# Redesigning a nanobody against an FeS assembly SUF system protein

The target is an FeS assembly SUF system protein from Micrococcaceae, or possibly one domain of it.

Target sequence: MTETVQARPSQEEIEEVLKEVIDPELGVNIVDLGLLYGMRWDDNGVLILDLTLTTAACPLQDVIEEQVEANLDSVVAEWRVNWVWMPPWDPNALLRTVAI

Starting nanobody, numbered sequentially along the chain: QVQLVESGGGLVQTGGSLRLSCAASGRTSDIKRMGWFRQAPGKEREFVSSIKLKNGGTFYANSVKGRFTISRDNAKNTVYLQMNSLKAEDTAVYYCAARGRASGSFTDDTGDHYWGQGTQVTVSS

In silico complex, binder last:
Amino acid sequence: MTETVQARPSQEEIEEVLKEVIDPELGVNIVDLGLLYGMRWDDNGVLILDLTLTTAACPLQDVIEEQVEANLDSVVAEWRVNWVWMPPWDPNALLRTVAI
Amino acid sequence: QVQLVESGGGLVQTGGSLRLSCAASGRTSDIKRMGWFRQAPGKEREFVSSIKLKNGGTFYANSVKGRFTISRDNAKNTVYLQMNSLKAEDTAVYYCAARGRASGSFTDDTGDHYWGQGTQVTVSS
């Protein structure tokens, strides 16, 4: 029996899935808002998403995490959100990434 | 609340097999993930395997991939761990765990897991 390593989705595939996750205050997805600071796989194969918010509010964290679950859970076996408050969100990230 | 009851532990020789069961009761509609951790004497509890109850997605620690299989029977609120090709280093108390949160990895045992009482698995040469 060979130990099977499931193919990991690429960073681009994960980002495309995360574009379905909408910041409820601004109505724009978290990738285009620049709220996704990065992603990495830990030693156990868990995807860690480094996310921030436009404001630090507990109800917004829950809303975002529920949307991540709804969209990512079928694509990635194990994932978690690591909430990052430094550096603070830069509103200019919206200007660099989103054509309105 | 949620109660978890493990069964199926015991003594087995190296290369042998055991099947663990974990039955969940109580407010089981809130549970999204179930799985197994283990703790050998003098060691920290470590993740073994998990399964997502909604879609059946499975995840395994590298040390057990290819030897252990997790499965579920949602009608019985029960998960199973089939352990094959057992090694001495698999000796531990095996704990069933359940988690209802959308966020956070199941593998991190510092979260809000519900825990069973554990069942001893001993692998002798």

All structures and binding effects here are computed, not measured.

## Design 1

Arg33Ile + Asn55Asp + Phe59Leu ranks worse than the starting nanobody and is dropped. These substitutions remove a positive charge from the binding loop CDR1, and add a negative charge and remove an aromatic ring in CDR2. Neither nanobody is placed reliably on the target, so contacts cannot explain the difference.

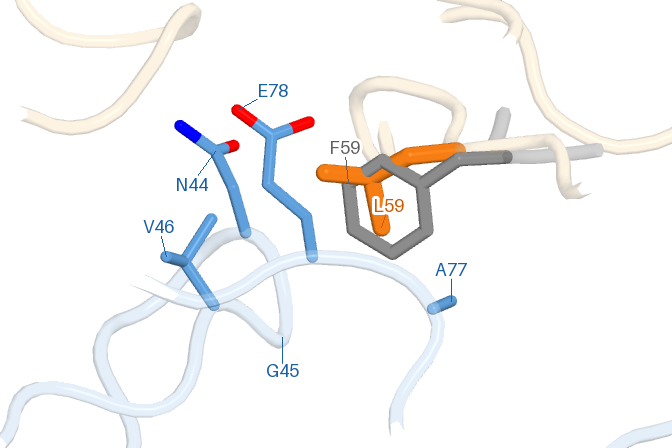
Phe59Leu near target Asn44, Val46, Ala77 and Glu78, with the old side chain gray, the new one orange and target residues blue. Each close-up shows one of several predicted models, with close polar atoms joined by dashes; a bond that most other predictions lack is treated as absent in the text.

## Design 2

Lys32Asn + Lys52Ile underperforms the start in silico. CDR1 and CDR2 each lose a positive charge, which may suit this acidic target poorly, though there is no dependable pose to confirm it.

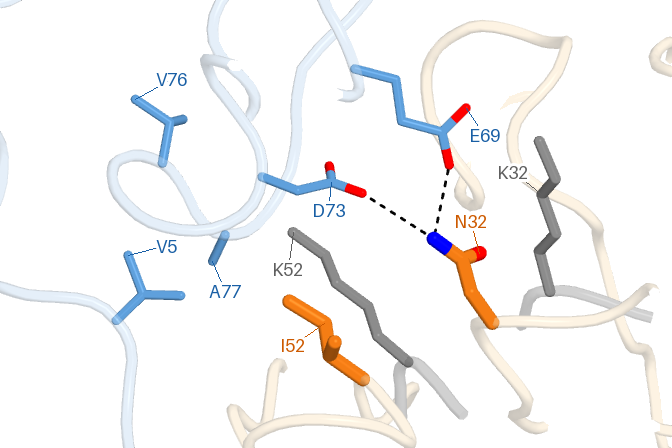
Lys52Ile + Lys32Asn near target Glu69, Asp73, Val76 and Ala77.

## Design 3

Phe59Trp + Ser103Arg is inferior to the start by the score. A larger ring in CDR2 and a long, positive side chain in CDR3 leave the binding mode unresolved.

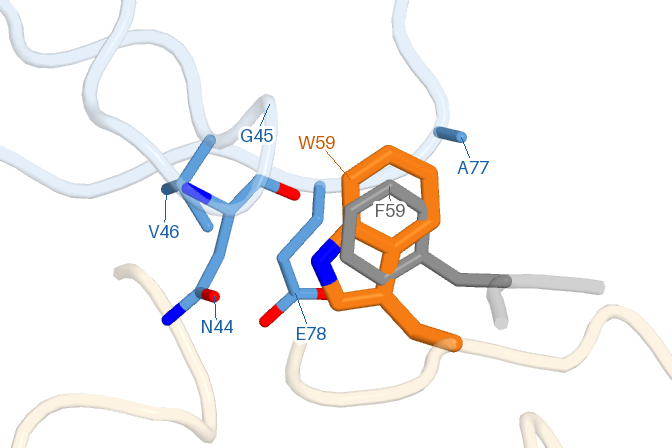
Phe59Trp beside target Asn44, Val46, Ala77 and Glu78.

## Design 4

Arg33Lys + Thr107Ile + Asp112Val ranks about level with the start, which remains the best design so far. CDR1 keeps its charge and CDR3 becomes more hydrophobic, but no trustworthy pose emerges.

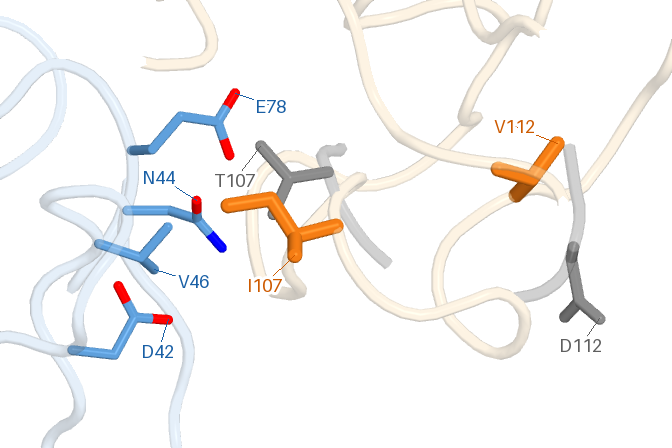
Thr107Ile + Asp112Val near target Asp42, Asn44, Val46 and Glu78.

## Design 5

Gly104Tyr + Phe106Arg is computed to be unfavorable relative to the start. CDR3 trades a flexible glycine for an aromatic residue, and a phenyl ring for a charge. With both placements uncertain, the cause is unclear.

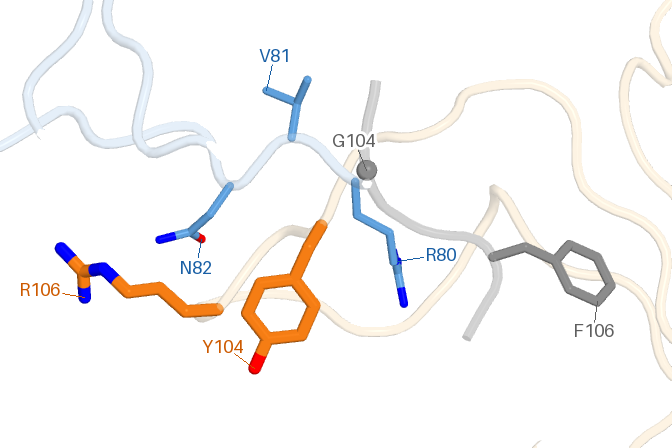
Gly104Tyr + Phe106Arg near target Arg80, Val81 and Asn82, with the old binder laid onto the new pose.

## Design 6

Thr107Arg ranks far better than the start and becomes the best design so far. The nanobody now has a credible pose, and this lone CDR3 substitution earns the credit. Yet the arginine only grazes target Asn44, too little to explain the gain. Its positive charge may favor the acidic target at longer range.

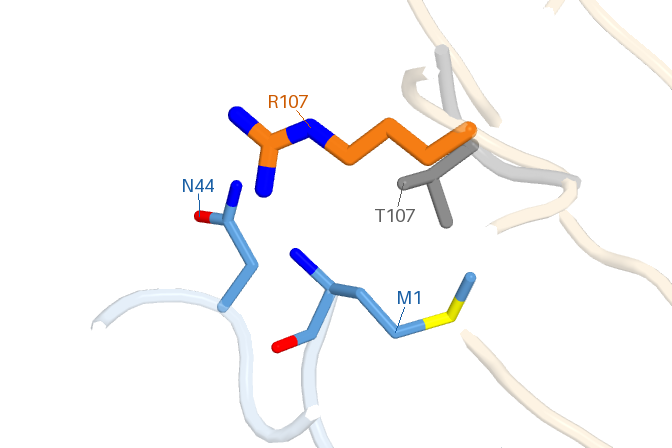
Thr107Arg near target Met1 and Asn44, with the old binder superimposed on the new pose.

## Design 7

Ala102Phe + Arg107Val greatly underperforms design 6 in silico. Beforehand, CDR3 rests Ala102 against target Glu69 and brushes target Asn44 with Arg107; afterward, its placement is uncertain. Crowding by phenylalanine or loss of the arginine could be responsible.

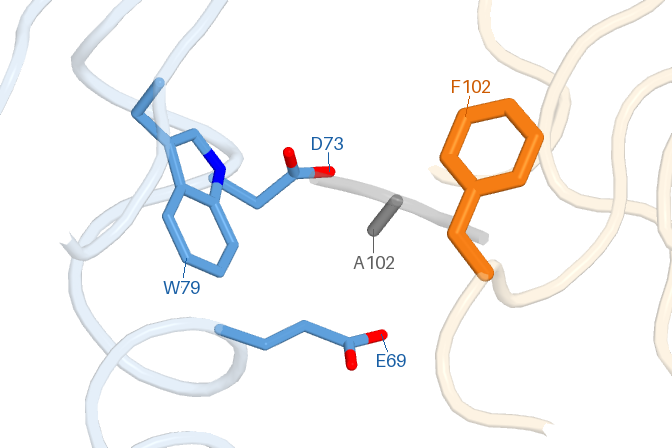
Ala102Phe near target Glu69, Asp73 and Trp79, with the variant laid onto the earlier pose.

## Design 8

Ser103Asn + Gly111Asp is superior to design 6 by the score, and both CDR3 substitutions carry forward. Binder Ser103 lies against target Trp79. Asparagine keeps that contact, adds packing with target Glu65 and Val81, and hydrogen-bonds to Glu65 and the Val81 backbone. Its longer reach and polar amide plausibly explain the gain, since binder Asp111, like the glycine it replaces, makes no lasting contact, but neither substitution is tested alone.

The pose also shifts. Binder Ser105 meets target Val46 and the Arg107 backbone hydrogen-bonds to target Glu78, while Gly104 loses its backbone hydrogen bond with target Trp79.

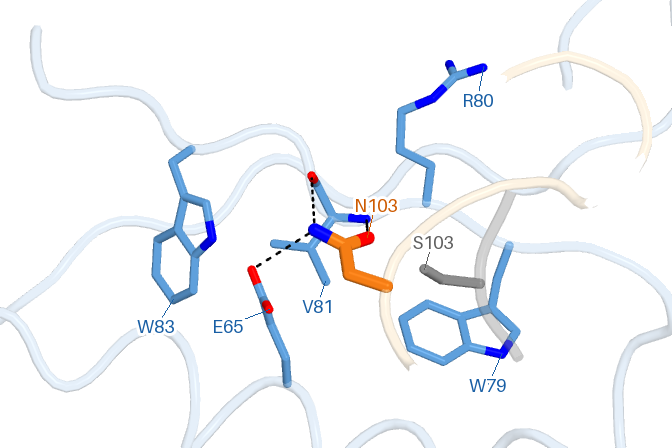
Ser103Asn among target Glu65, Trp79, Arg80, Val81 and Trp83.

## Design 9

Thr58Asn + Gly104Lys ranks far worse than design 8. There, Thr58 in CDR2 hydrogen-bonds to the backbone of target Thr4, and Gly104 in CDR3 skims target Trp79 and Arg80. The variant has no reliable pose, perhaps because that bond is lost or because lysine fits poorly beside a target arginine.

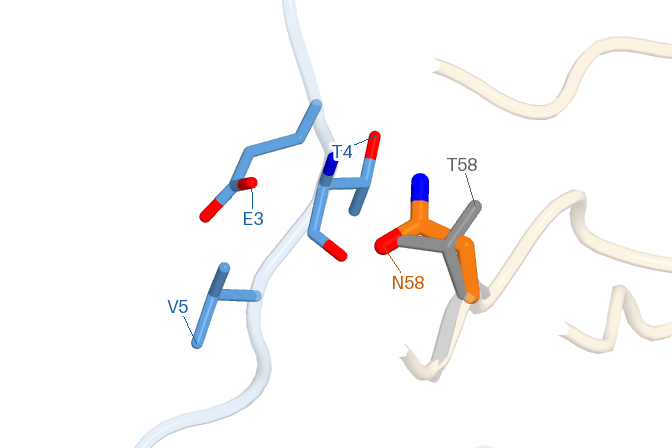
Thr58Asn near target Glu3, Thr4 and Val5, overlaid on the earlier pose.

## Design 10

Lys52Tyr + Asn55His is computed to be highly unfavorable against design 8. In CDR2, Lys52 forms a salt bridge with target Asp73 and hydrogen-bonds to the backbones of target Asp73, Val76 and Ala77; binder Asn55 also bonds to the Asp73 backbone. Tyrosine cannot reproduce a charged group that donates several hydrogen bonds, which may be why the pose becomes uncertain.

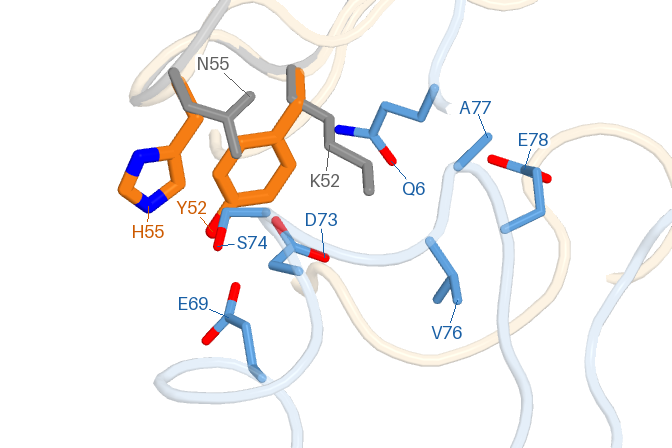
Lys52Tyr + Asn55His near target Asp73, Ser74, Val76 and Ala77, overlaid on the earlier pose.

## Design 11

Phe59Tyr + Phe106Leu underperforms design 8 in silico. In CDR2, tyrosine preserves the ring's packing against target Ala77 and Glu78 and adds a hydrogen bond to the Ala77 backbone. Binder Arg33 also gains a salt bridge with target Glu69.

However, CDR3 positions 106 and 107 lose their backbone hydrogen bonds to target Glu78, and binder Lys52 and Asn103 lose packing with target Ala77 and Trp79, respectively. These losses apparently outweigh the new bonds.

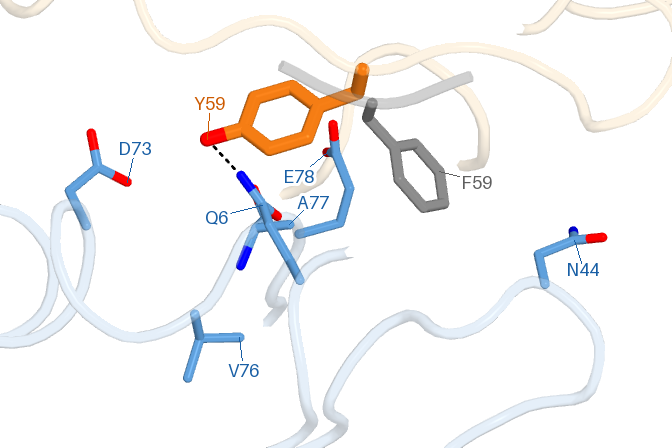
Phe59Tyr beside target Val76, Ala77 and Glu78.

## Design 12

Ser105Lys + Arg107Leu is far inferior to design 8 by the score. The original CDR3 residues both hydrogen-bond to target Glu78, with Ser105 touching target Val46 and Arg107 touching target Asn44. The variant cannot be placed with confidence. Lysine may be too long for the serine's spot, or the missing arginine may matter more.

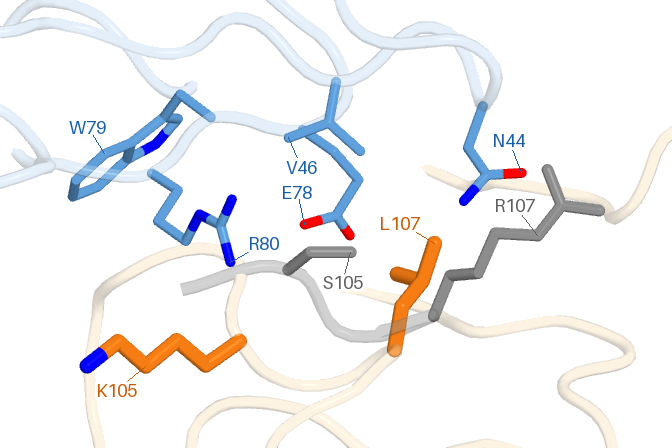
Ser105Lys + Arg107Leu near target Asn44, Val46 and Glu78.

## Design 13

Gly56Pro + Gly104Pro ranks much worse than design 8. Position 56 in CDR2 loses its faint contact with target Thr4, and position 104 in CDR3 now brushes only target Arg80. Binder Asn55 and Ala102 gain contacts, but Ser105 leaves target Val46, and binder Arg107 and Asp108 lose hydrogen bonds to target Glu78 and Asn44. Proline restricts the backbone and may distort these loops.

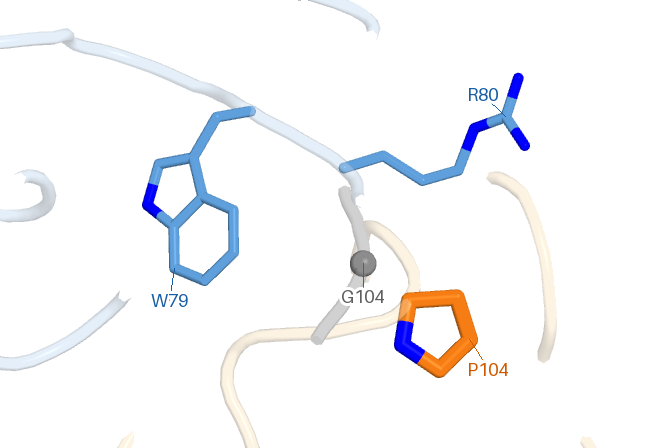
Gly104Pro beside target Trp79 and Arg80.

## Design 14

Asn103Gly + Arg107Ile underperforms design 8 by a wide margin in silico. CDR3 gives up both the amide linking target Glu65 and Val81 and the arginine against target Asn44. Either loss could explain why no convincing pose remains.

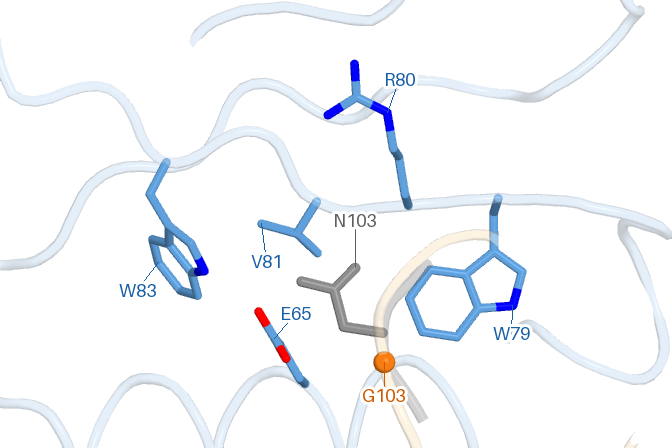
Asn103Gly near target Glu65, Trp79 and Val81.

## Design 15

Lys54Ser + Arg107Thr is computed to be much less favorable than design 8. In CDR2, serine grazes target Asp73 where lysine has no stable partner. In CDR3, threonine loses the arginine residue's contacts with target Asn44 and Glu78, and Asn103 stops packing against target Trp79. Removing two positive charges may also reduce the predicted attraction.

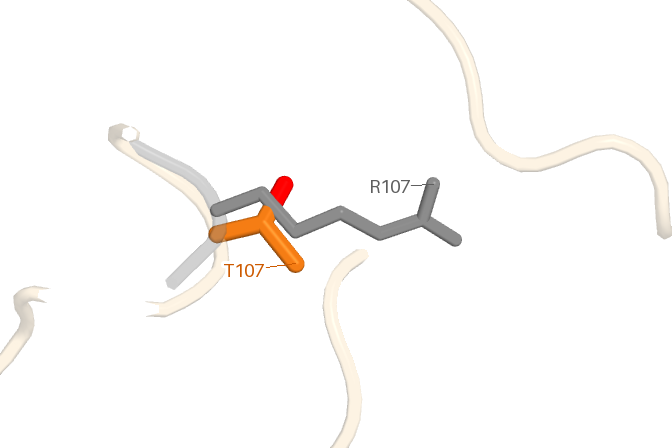
Arg107Thr with the old binder laid onto the new pose and no target residue close enough to draw.

## Design 16

Ala102Asn + Asp108Lys ranks far worse than design 8. In that design's CDR3, Ala102 touches target Glu69, while Asp108 hydrogen-bonds to target Asn44 and forms a salt bridge with target Arg80, despite lying near target Asp42. The variant's pose is unreliable, possibly because lysine repels Arg80 or asparagine crowds Glu69. Even on an acidic target, added positive charge is no guarantee of a gain.

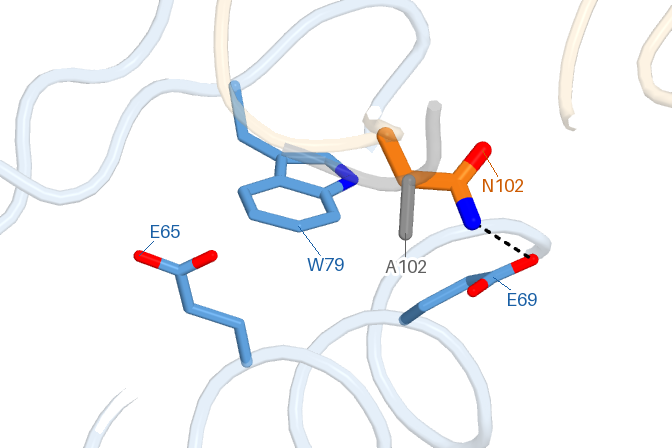
Ala102Asn near target Glu65, Glu69 and Trp79.

## Design 17

Lys32Tyr + Thr58Phe + Gly104Tyr is greatly inferior to design 8 by the score. Aromatic residues replace CDR1's salt bridge to target Glu69, CDR2's hydrogen bond to target Thr4, and the CDR3 glycine beside target Trp79 and Arg80. Lost polar contacts or added bulk could underlie the unresolved pose.

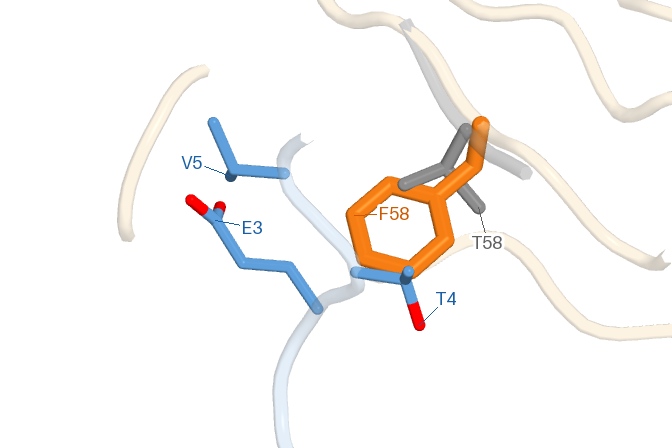
Thr58Phe near target Glu3, Thr4 and Val5, overlaid on the earlier pose.

## Design 18

Phe59Lys + Arg107Trp heavily underperforms design 8 in silico. CDR2 loses the ring resting on target Ala77 and Glu78, and CDR3 swaps the arginine at target Asn44 for a bulky, neutral residue. The placement becomes doubtful, and the two effects cannot be separated.

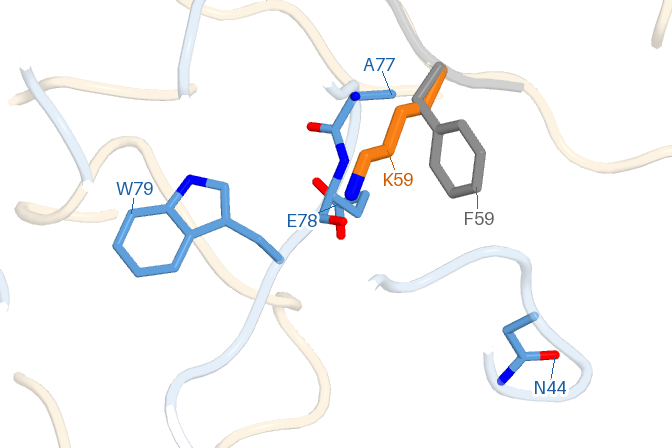
Phe59Lys near target Asn44, Ala77, Glu78 and Trp79, overlaid on the earlier pose.

## Design 19

Ser29Phe + Arg33Lys + His113Asn ranks better than design 8, and all three substitutions are kept. In CDR1, lysine preserves the arginine's salt bridge with target Glu78. Positions 29 in CDR1 and 113 in CDR3 have no persistent target contact before or after.

The pose shifts, bringing framework Phe47 against target Val5 and binder Phe59 against target Val75 and Val76. Phe59 gives up packing with target Glu78, as does binder Asn103 with target Glu65 and Val81. The new hydrophobic contacts may explain the gain, but no single substitution can be credited.

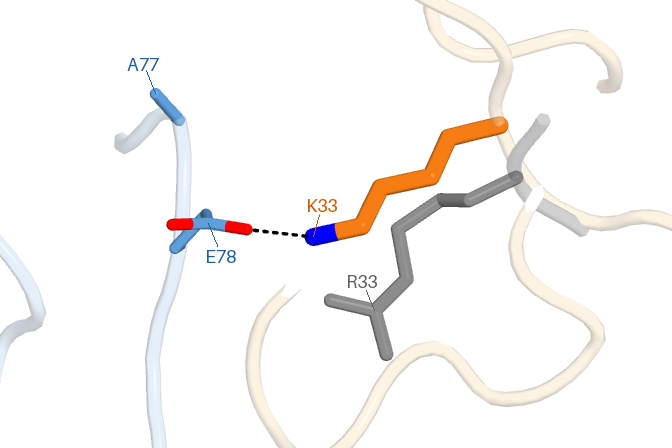
Arg33Lys beside target Ala77 and Glu78.

## What the predictions favor

Design 19 is the best overall, ranking far better than the start with a confidently predicted interface. It carries Ser29Phe + Arg33Lys + Ser103Asn + Thr107Arg + Gly111Asp + His113Asn.

Final sequence: QVQLVESGGGLVQTGGSLRLSCAASGRTFDIKKMGWFRQAPGKEREFVSSIKLKNGGTFYANSVKGRFTISRDNAKNTVYLQMNSLKAEDTAVYYCAARGRANGSFRDDTDDNYWGQGTQVTVSS

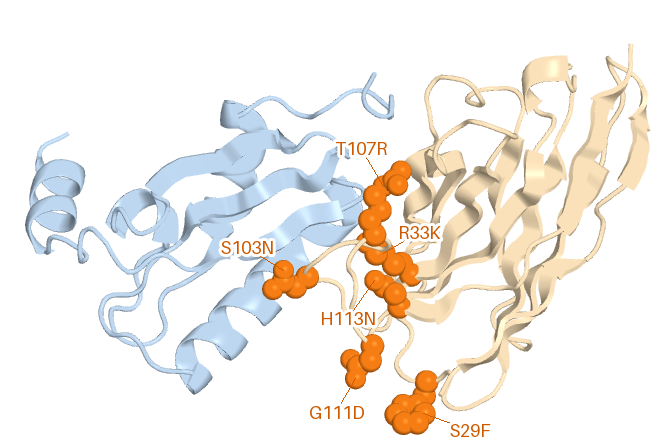
The final complex, with the target pale blue, the binder pale orange and side chains that differ from the start as orange spheres.

The predictions favor charges matched to local partners: binder lysines 32, 33 and 52 pair with target Glu69, Glu78 and Asp73, respectively, and binder Asp108 with target Arg80. Binder Phe47 and Phe59 supply hydrophobic packing against target valines, while framework Tyr60 shares a backbone hydrogen bond with target Gln6.

In CDR3, they favor compact residues along the target strand from Glu78 to Val81: Ala102 for close packing, Asn103 and Ser105 for hydrogen bonds, and Gly104 for backbone pairing. The backbone of neighboring Phe106 bonds to target Glu78. Arginine at binder position 107 has the clearest support, as the only substitution tested alone.

Designs rank worse when they replace that arginine, remove the paired charges, or put bulky residues or proline at binder position 104. Those substitutions all come in combinations, so each warning is an inference about predicted binding.